User: What surface does this nanobody cover on its target, a Thermoprotei protein containing a TrmB transcription regulator N-terminal domain?

Target: MILDRVFVKTLYMEVLETFLENPNTVMSISEISRKLNKNVGSVFRIIPELKRRNIVEELQVSPKRYAYRLNLDDPIVVRLYEFYISLRKTVEVPKPR

Starting nanobody: QVQLQESGGGTVQPGGSLKLSCSAAPEVASSLKSMGWFRQAPGQEREFVAGIYLSVDVTYYADSVKGRFTISRDNAMNAVYLQMNSVKAEDTAVYYCAAARELVPLSKREYYDYWGQGTQVTVSS

Computed backbone of the complex, before any changes:
């Protein structure tokens, strides 16, 4: 959505932006798939890459279920989040009439 | 020179409530982007409790306090609050307010620029 002003729009970028829009929200793969209206299998293949890059943290929410949240304990991810909110403010500033 | 001032500490019964306040001095208040609460029990390391990004009101909590504590702020008063509900004996500690001039990893004490003197919270029957 907003990140495609700077980067090529891919499912990876759409999933990344979903976490940046919901920085304190714990989401399952199914919840992310529903938010994006995308196939669960496609999102399932994206999540491991976000974990590998330390962008999201994996949380065990029950014995057999995992969910994910933006990893704001990582200082690089904090810089990414700061960039995102600055970009969002730039797009969302009302223009004088 | 005091940059952050905590208040509201005291004794509270288990299951009770207490509200802590942290005020930033006017000369630093406009530059702050992150604020948080940490606590330290005797013989323990200072541990993260809750934090907030001031411009976007994004909050973050330690697992041990989720659902019981709420961090909030008051723009007009340059103040941040910690509402402590359903308190437990393990919540007994000195509570410190901390602040940073950048967005920082809220749980990481080494990123904060300013610290208050601390206020004692004691949970006892």
């Amino acid at each position: 959505m907003i990140l495609d002003r700077v980067f090529v729009k891919t499912l990876y970028m759409e999933v990344l932006e979903t976490f940046l829009e919901n920085p304190n929200t714990v989401m399952s793969i199914s919840e992310i798939s529903r938010k994006l209206n995308k196939n669960v299998g496609s999102v399932f293949r994206i999540i491991p890459e976000l974990k590998r890059r330390n962008i999201v943290e994996e949380l065990q929410v029950s014995p057999k279920r995992y969910a994910y949240r933006l990893n704001l304990d990582d200082p690089i991810v904090v810089r990414l989040y700061e960039f995102y909110i600055s970009l969002r403010k730039t797009v969302e500033v009302p223009k004088p009439r | 020179q005091v940059q952050l001032q905590e208040s509201g500490g005291g004794t509270v019964q288990p299951g009770g409530s207490l509200k802590l306040s942290c005020s930033a001095a006017p000369e630093v208040a406009s530059s702050l982007k992150s604020m948080g609460w940490f606590r330290q029990a005797p013989g323990q390391e200072r541990e993260f409790v809750a934090g907030i990004y001031l411009s976007v009101d994004v909050t973050y909590y330690a697992d041990s306090v989720k659902g019981r504590f709420t961090i909030s702020r008051d723009n007009a008063m340059n103040a941040v609050y910690l509402q402590m509900n359903s308190v437990k004996a393990e919540d007994t500690a000195v509570y410190y307010c901390a602040a940073a001039r950048e967005l920082v990893p809220l749980s990481k004490r080494e990123y904060y620029d300013y610290w208050g003197q601390g206020t004692q919270v004691t949970v006892s029957s």

Reply: It covers a helical face of the target running from P75 to I85, plus strand residue R69 and the loops around P23 and D73. Numbering is sequential along each chain, with no antibody scheme. Every structure and binding change here is computed, and none is measured. Each step is compared with the reference, the best design so far.

User: In CDR3, binder L103 rests on target E82 and makes a backbone hydrogen bond to R79. With L103→K, would the binder hold on more firmly?

Reply: No, far less firmly in the prediction, which finds no reliable pose. Lysine might pair with E82, but it probably suffers near R79 and offers poorer nonpolar cover.

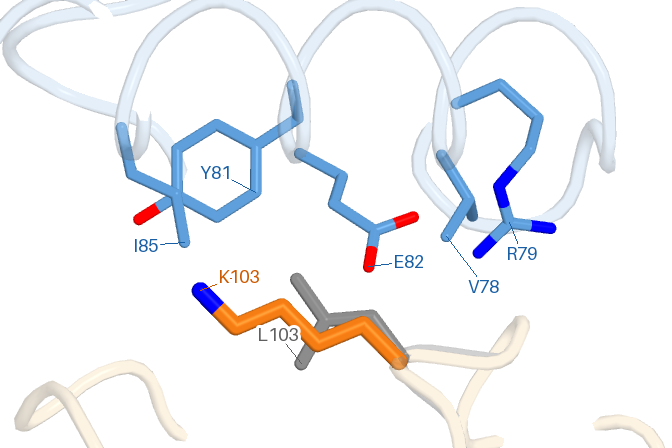
L103→K overlaid on the reference pose near target R79 and E82, with the old side chain gray, the new one orange and target residues blue. The close-ups each come from a single predicted structure, whose polar contacts are dashed; some don't hold up in repeat predictions, and the text doesn't count them.

User: Binder P105 sits against target D73, P75 and V78. Say whether L103→N with P105→L raises binding.

Reply: It doesn't; predicted binding falls sharply, and the placement is uncertain. Losing either leucine's greasy surface or proline's rigid ring could be responsible.

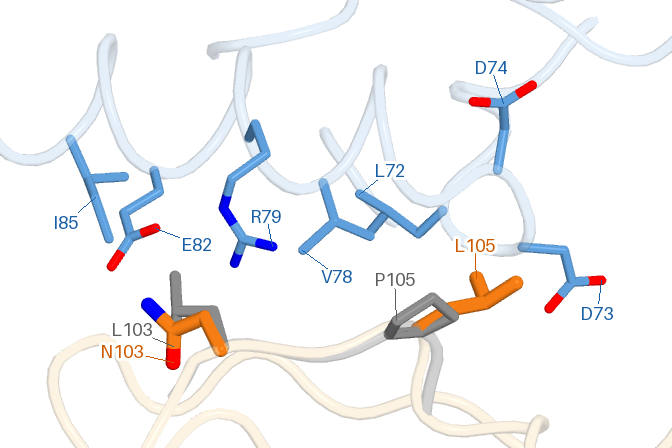
L103→N and P105→L overlaid on the reference pose near target D73, V78 and E82.

User: Binder S107 hydrogen-bonds to target D73. So if I introduce L103→S and S107→P, does binding go down?

Reply: Yes, it is predicted to drop steeply, with no dependable pose. Serine covers little of the helix and proline cannot donate a hydrogen bond, so both are suspects.

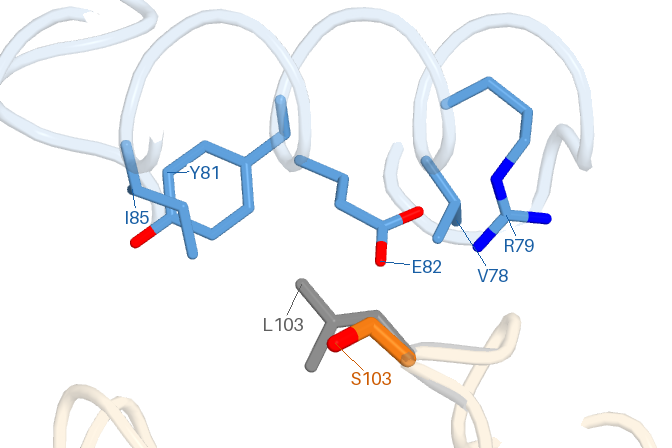
L103→S, overlaid on the reference pose near target R79 and E82.

User: Binder Y111 leans on target P75. Does binding survive L103→V with Y111→F intact?

Reply: No, it weakens greatly in the model, and no trustworthy pose emerges. Both mutations look mild, but valine has less reach and phenylalanine lacks the hydroxyl. Their effects can't be separated.

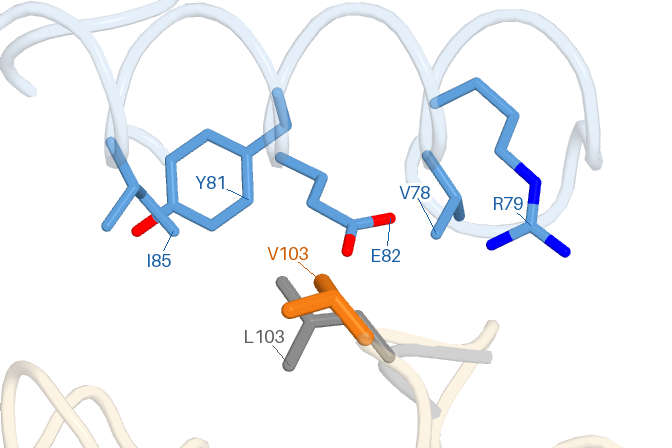
L103→V beside target V78, R79, Y81 and E82.

User: In CDR2, binder T59 makes a backbone hydrogen bond to target N24, and Y60 lies against R69 and D73. Does the T59→H, Y60→L variant enhance binding?

Reply: No, predicted binding is about unaltered, so the starting design remains the reference. H59 and L60 only graze those partners, while binder D57 gains a backbone hydrogen bond to N24, which may compensate.

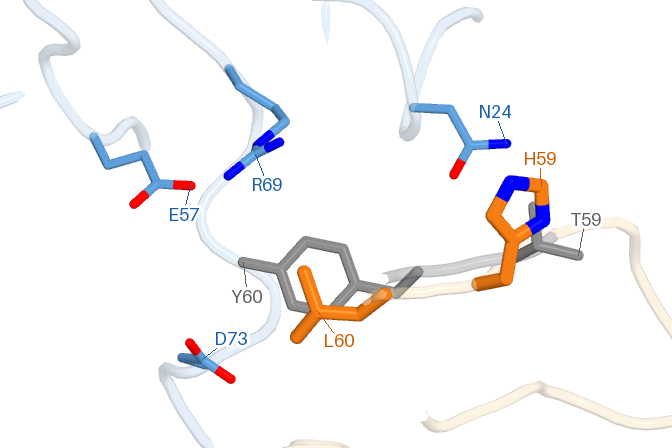
T59→H and Y60→L near target N24, R69 and D73.

User: Binder V58 touches target P23. Is the interaction likely to be reinforced by V58→R?

Reply: No, likely badly undermined: the model cannot place the binder with confidence. A long, charged side chain probably suits this largely nonpolar spot poorly.

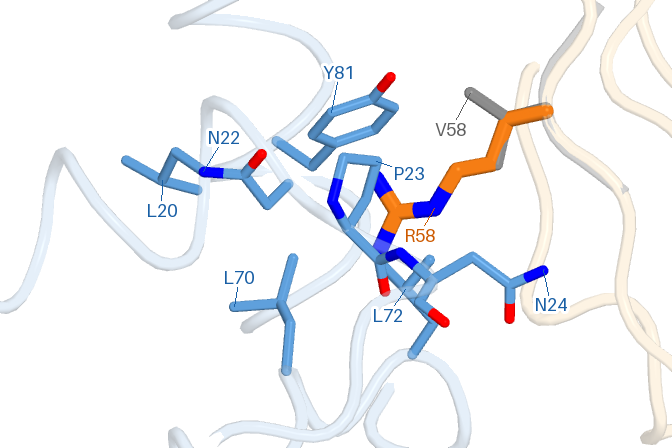
V58→R overlaid on the reference pose near target P23, N24 and Y81.

User: Binder V58 still touches target P23, and L103 meets R79 and E82. Would V58→L with L103→W give a firmer hold?

Reply: Yes, a firmer one is predicted, and this becomes the reference. L58 reaches target Y81 as well as P23, and W103 spreads over V78, Y81 and E82, though the backbone bond to R79 goes. Binder Y53 shifts from Y81 to V78, S55 gains a backbone hydrogen bond to K89, and E102 settles against R79. Larger nonpolar side chains plausibly cover this face better, but the pair shares the credit.

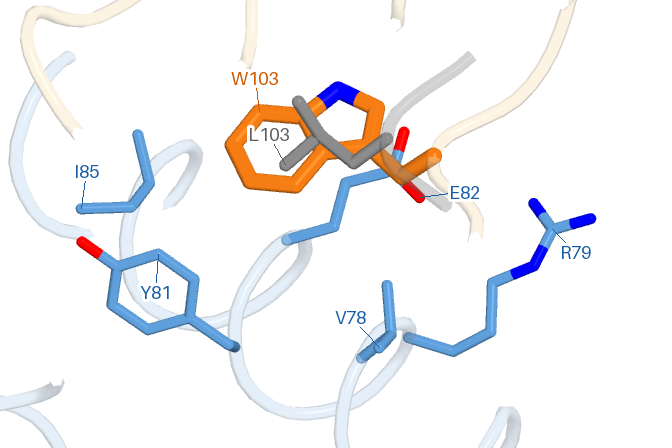
L103→W beside target V78, Y81 and E82.

User: Binder V56 now just brushes target I85 and K89, and T59 keeps its backbone bond to N24. Say whether V56→Q with T59→Q raises binding.

Reply: It doesn't; predicted binding is roughly flat, and the reference stays. Q56 packs against I85, but Q59 has no lasting contact and binder S55 loses its bond to K89. The gain and losses may cancel.

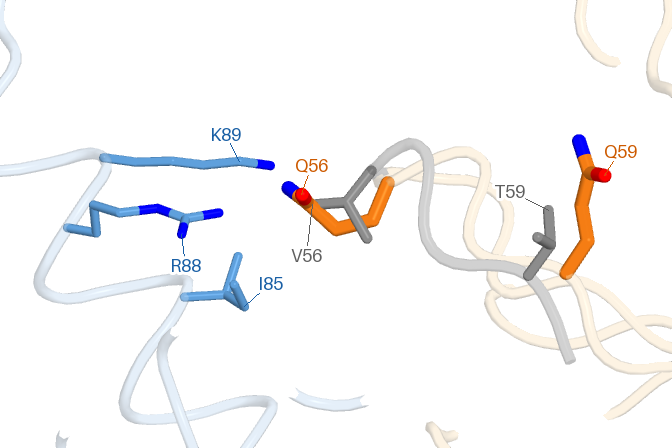
V56→Q and T59→Q, with target I85, R88 and K89.

User: Binder E102 forms a salt bridge with target R79, and S107 bonds to D73. If I introduce E102→D and S107→Y, does binding go down?

Reply: Yes, the computed drop is large, and the pose is unreliable. Aspartate may fall short of R79, or tyrosine may be too bulky beside D73.

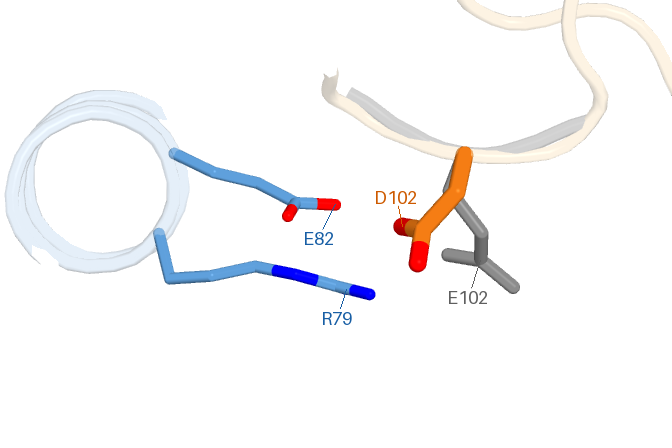
E102→D, overlaid on the reference pose near target R79 and E82.

User: Binder P105 contacts target D73, P75 and V78, and Y111 contacts P75. Does binding survive P105→D with Y111→H?

Reply: No, it is predicted to weaken severely, with no credible pose. Aspartate would bring negative charge near target D73 and D74, and histidine offers P75 a smaller, more polar ring. Either could hurt.

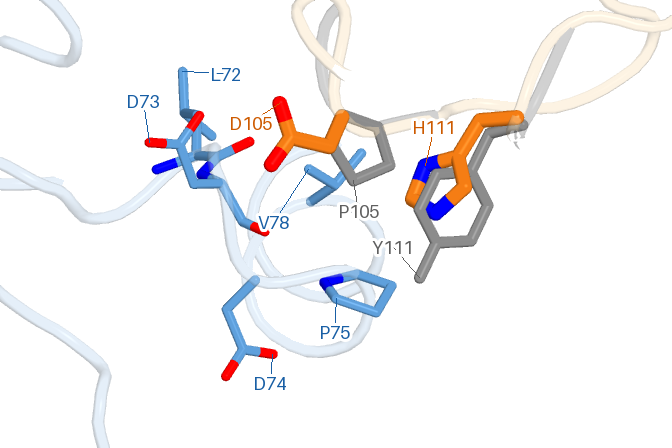
P105→D and Y111→H overlaid on the reference pose near target D73, P75 and V78.

User: Binder L58 touches target P23 and Y81, and W103 covers V78, Y81 and E82. Does the L58→V, W103→E variant enhance binding?

Reply: No, it greatly reduces predicted binding and leaves the placement in doubt. Valine is tolerated in the starting design, so suspicion falls mainly on glutamate, which trades a broad ring for a like charge beside target E82.

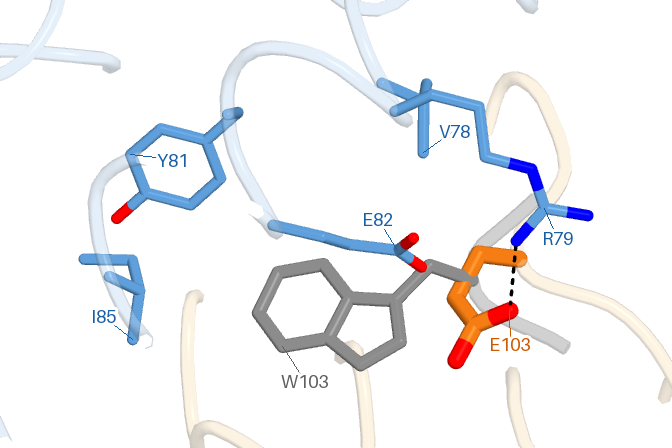
W103→E beside target V78, Y81 and E82.

User: Binder T59 bonds to target N24, and P105 nestles against D73, P75 and V78. Is the interaction likely to be reinforced by T59→W with P105→L?

Reply: No, likely much undermined, with no convincing pose. Position 59 accepts histidine and glutamine in other pairs, which points toward the lost proline, although tryptophan's bulk could also matter.

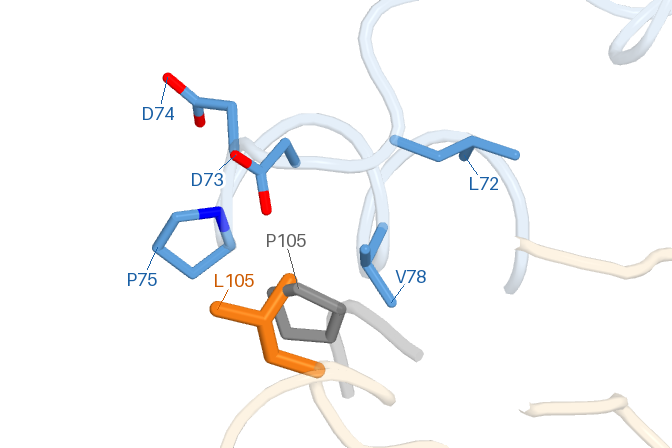
P105→L beside target D73, P75 and V78.

User: With binder T59 bonded to target N24 and E102 paired with R79, would T59→A and E102→W make the hold firmer?

Reply: No, far looser by prediction, and the model settles on no clear pose. Alanine can still make backbone bonds, so a large ring replacing the charged E102 seems the likelier cause.

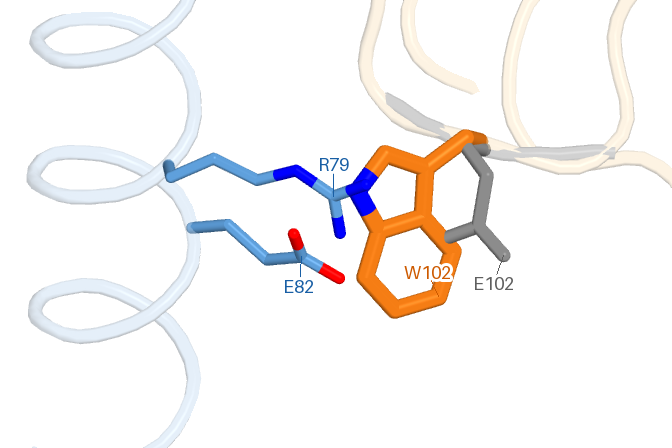
E102→W, overlaid on the reference pose near target R79 and E82.

User: In CDR1, binder K33 only skims target E82. Say whether K33→A raises binding.

Reply: It doesn't; computed binding is essentially flat, and the mutation isn't kept. A33 makes no steady contact, which suggests the lysine adds little despite its opposite charge.

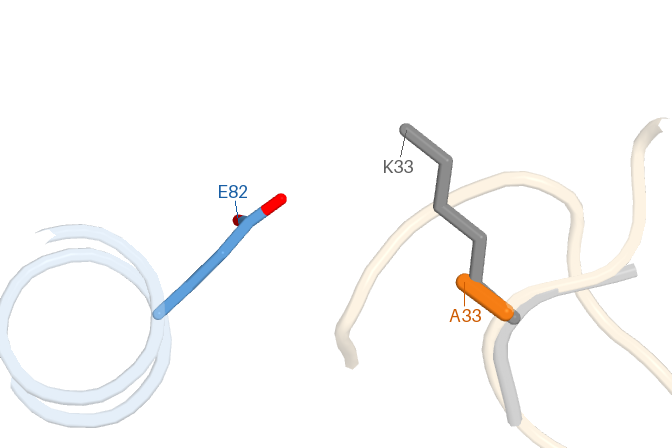
K33→A near target E82.

User: Binder L32 has no regular contact with the target, and Y53 rests on target V78. If I introduce L32→I and Y53→F, does binding go down?

Reply: No, it goes up in the prediction, and both mutations join the reference. I32 stays off the target, F53 keeps V78, and binder V56 now presses on I85. Dropping a hydroxyl may suit the nonpolar V78, or I32 may adjust the loops; the contacts don't settle which.

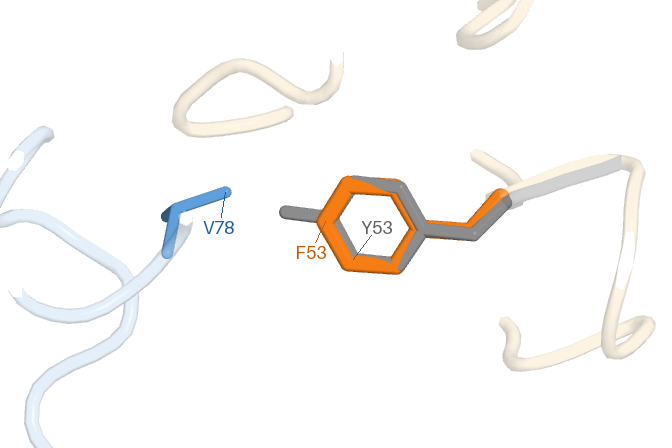
Y53→F beside target V78.

User: Binder F53 and P105 both touch target V78, and P105 also meets D73 and P75. Does binding survive F53→L with P105→I intact?

Reply: No, modelled binding weakens drastically, and the pose is uncertain. Both replacements are hydrophobic, so shape probably counts too, whether the flat ring at 53 or the backbone constraint at 105.

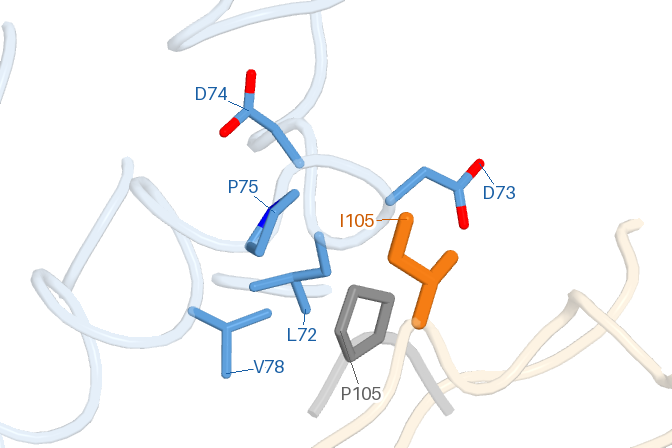
P105→I beside target D73, P75 and V78.

User: Binder Y60 now makes only glancing contact with target N24 and R69. Does the Y60→Q variant enhance binding?

Reply: Yes, it enhances predicted binding and becomes the reference. Q60 lies against target L72, while binder E102 stops packing against R79. The slimmer, flexible glutamine seems to find a fit that tyrosine misses, and this single mutation earns the credit.

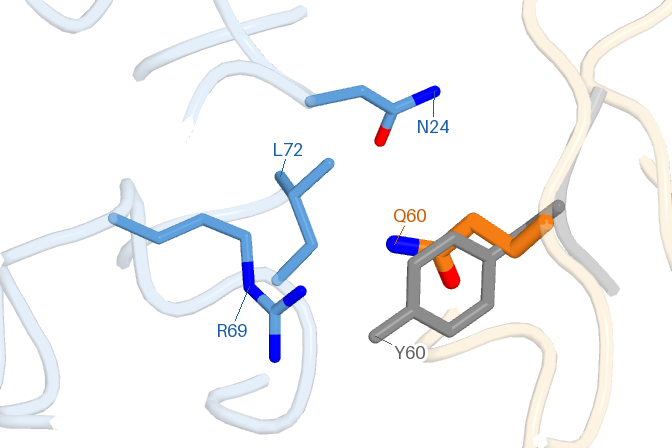
Y60→Q among target N24, R69 and L72.

User: Binder F53 sits on target V78. Is the interaction likely to be reinforced by F53→W?

Reply: No, likely undermined, so phenylalanine stays. W53 keeps V78 and reaches target L72, but binder Q60 loses its own contact with L72. The bigger ring may crowd out its neighbor.

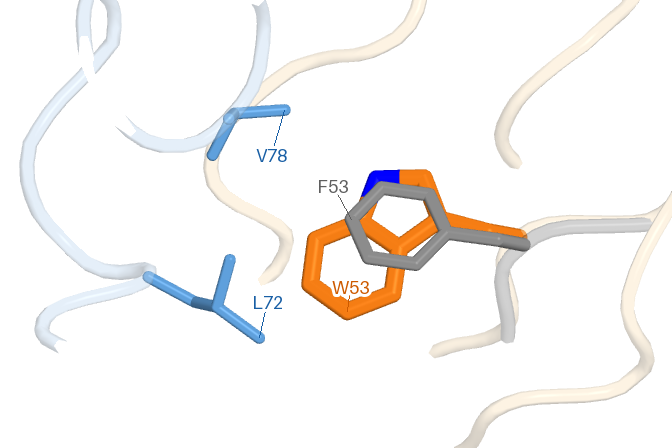
F53→W beside target L72 and V78.

User: Binder P105 contacts target D73, P75 and V78, and K108 lies against D73. Would P105→Q with K108→G give a firmer hold?

Reply: No, a much weaker one is predicted. Q105 touches D73 and P75 and hydrogen-bonds to the backbone of D73, but it loses V78, and G108 has no stable contact. The new bond apparently can't repay the lost packing, loop rigidity or positive charge.

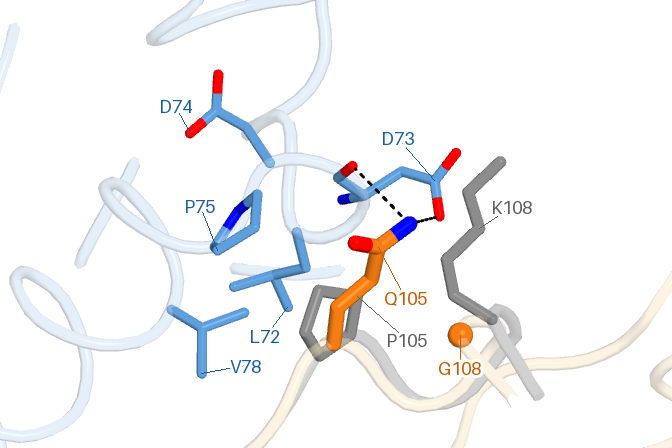
P105→Q and K108→G near target D73, P75 and V78.

User: Which design is best overall, and what does this target want from a binder?

Reply: The best carries L32→I, Y53→F, V58→L, Y60→Q and L103→W. Its predicted binding is far better than the starting design's, though the modelled interface is only moderately certain.

Final nanobody: QVQLQESGGGTVQPGGSLKLSCSAAPEVASSIKSMGWFRQAPGQEREFVAGIFLSVDLTQYADSVKGRFTISRDNAMNAVYLQMNSVKAEDTAVYYCAAAREWVPLSKREYYDYWGQGTQVTVSS

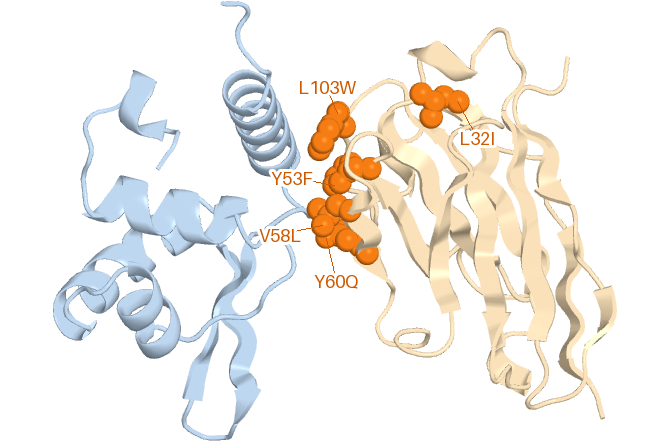
The whole final complex, with the target pale blue, the binder pale orange and side chains that differ from the start as orange spheres.

The predictions favor broad nonpolar cover of the target's helical face. Binder W103 lies across Y81, E82 and I85 and hydrogen-bonds to E82, while L58 spans P23, N24 and Y81, and V56 meets I85. At binder position 53, phenylalanine suits target V78 better than tryptophan does, and at 60, glutamine reaching L72 beats tyrosine.

They also favor keeping binder P105 against target D73, P75 and V78, with S107 and K108 at D73 and Y111 on P75. Every variant replacing one of these fares much worse, though always alongside a second mutation. The same holds for binder E102, even though it ends up near the like charge of target E82. Binder positions 33, 56 and 59 appear more forgiving.

The things to avoid, by these predictions, are charged or small side chains at binder position 103, arginine at 58, the loss of proline at 105, and added bulk that displaces a neighbor's contact.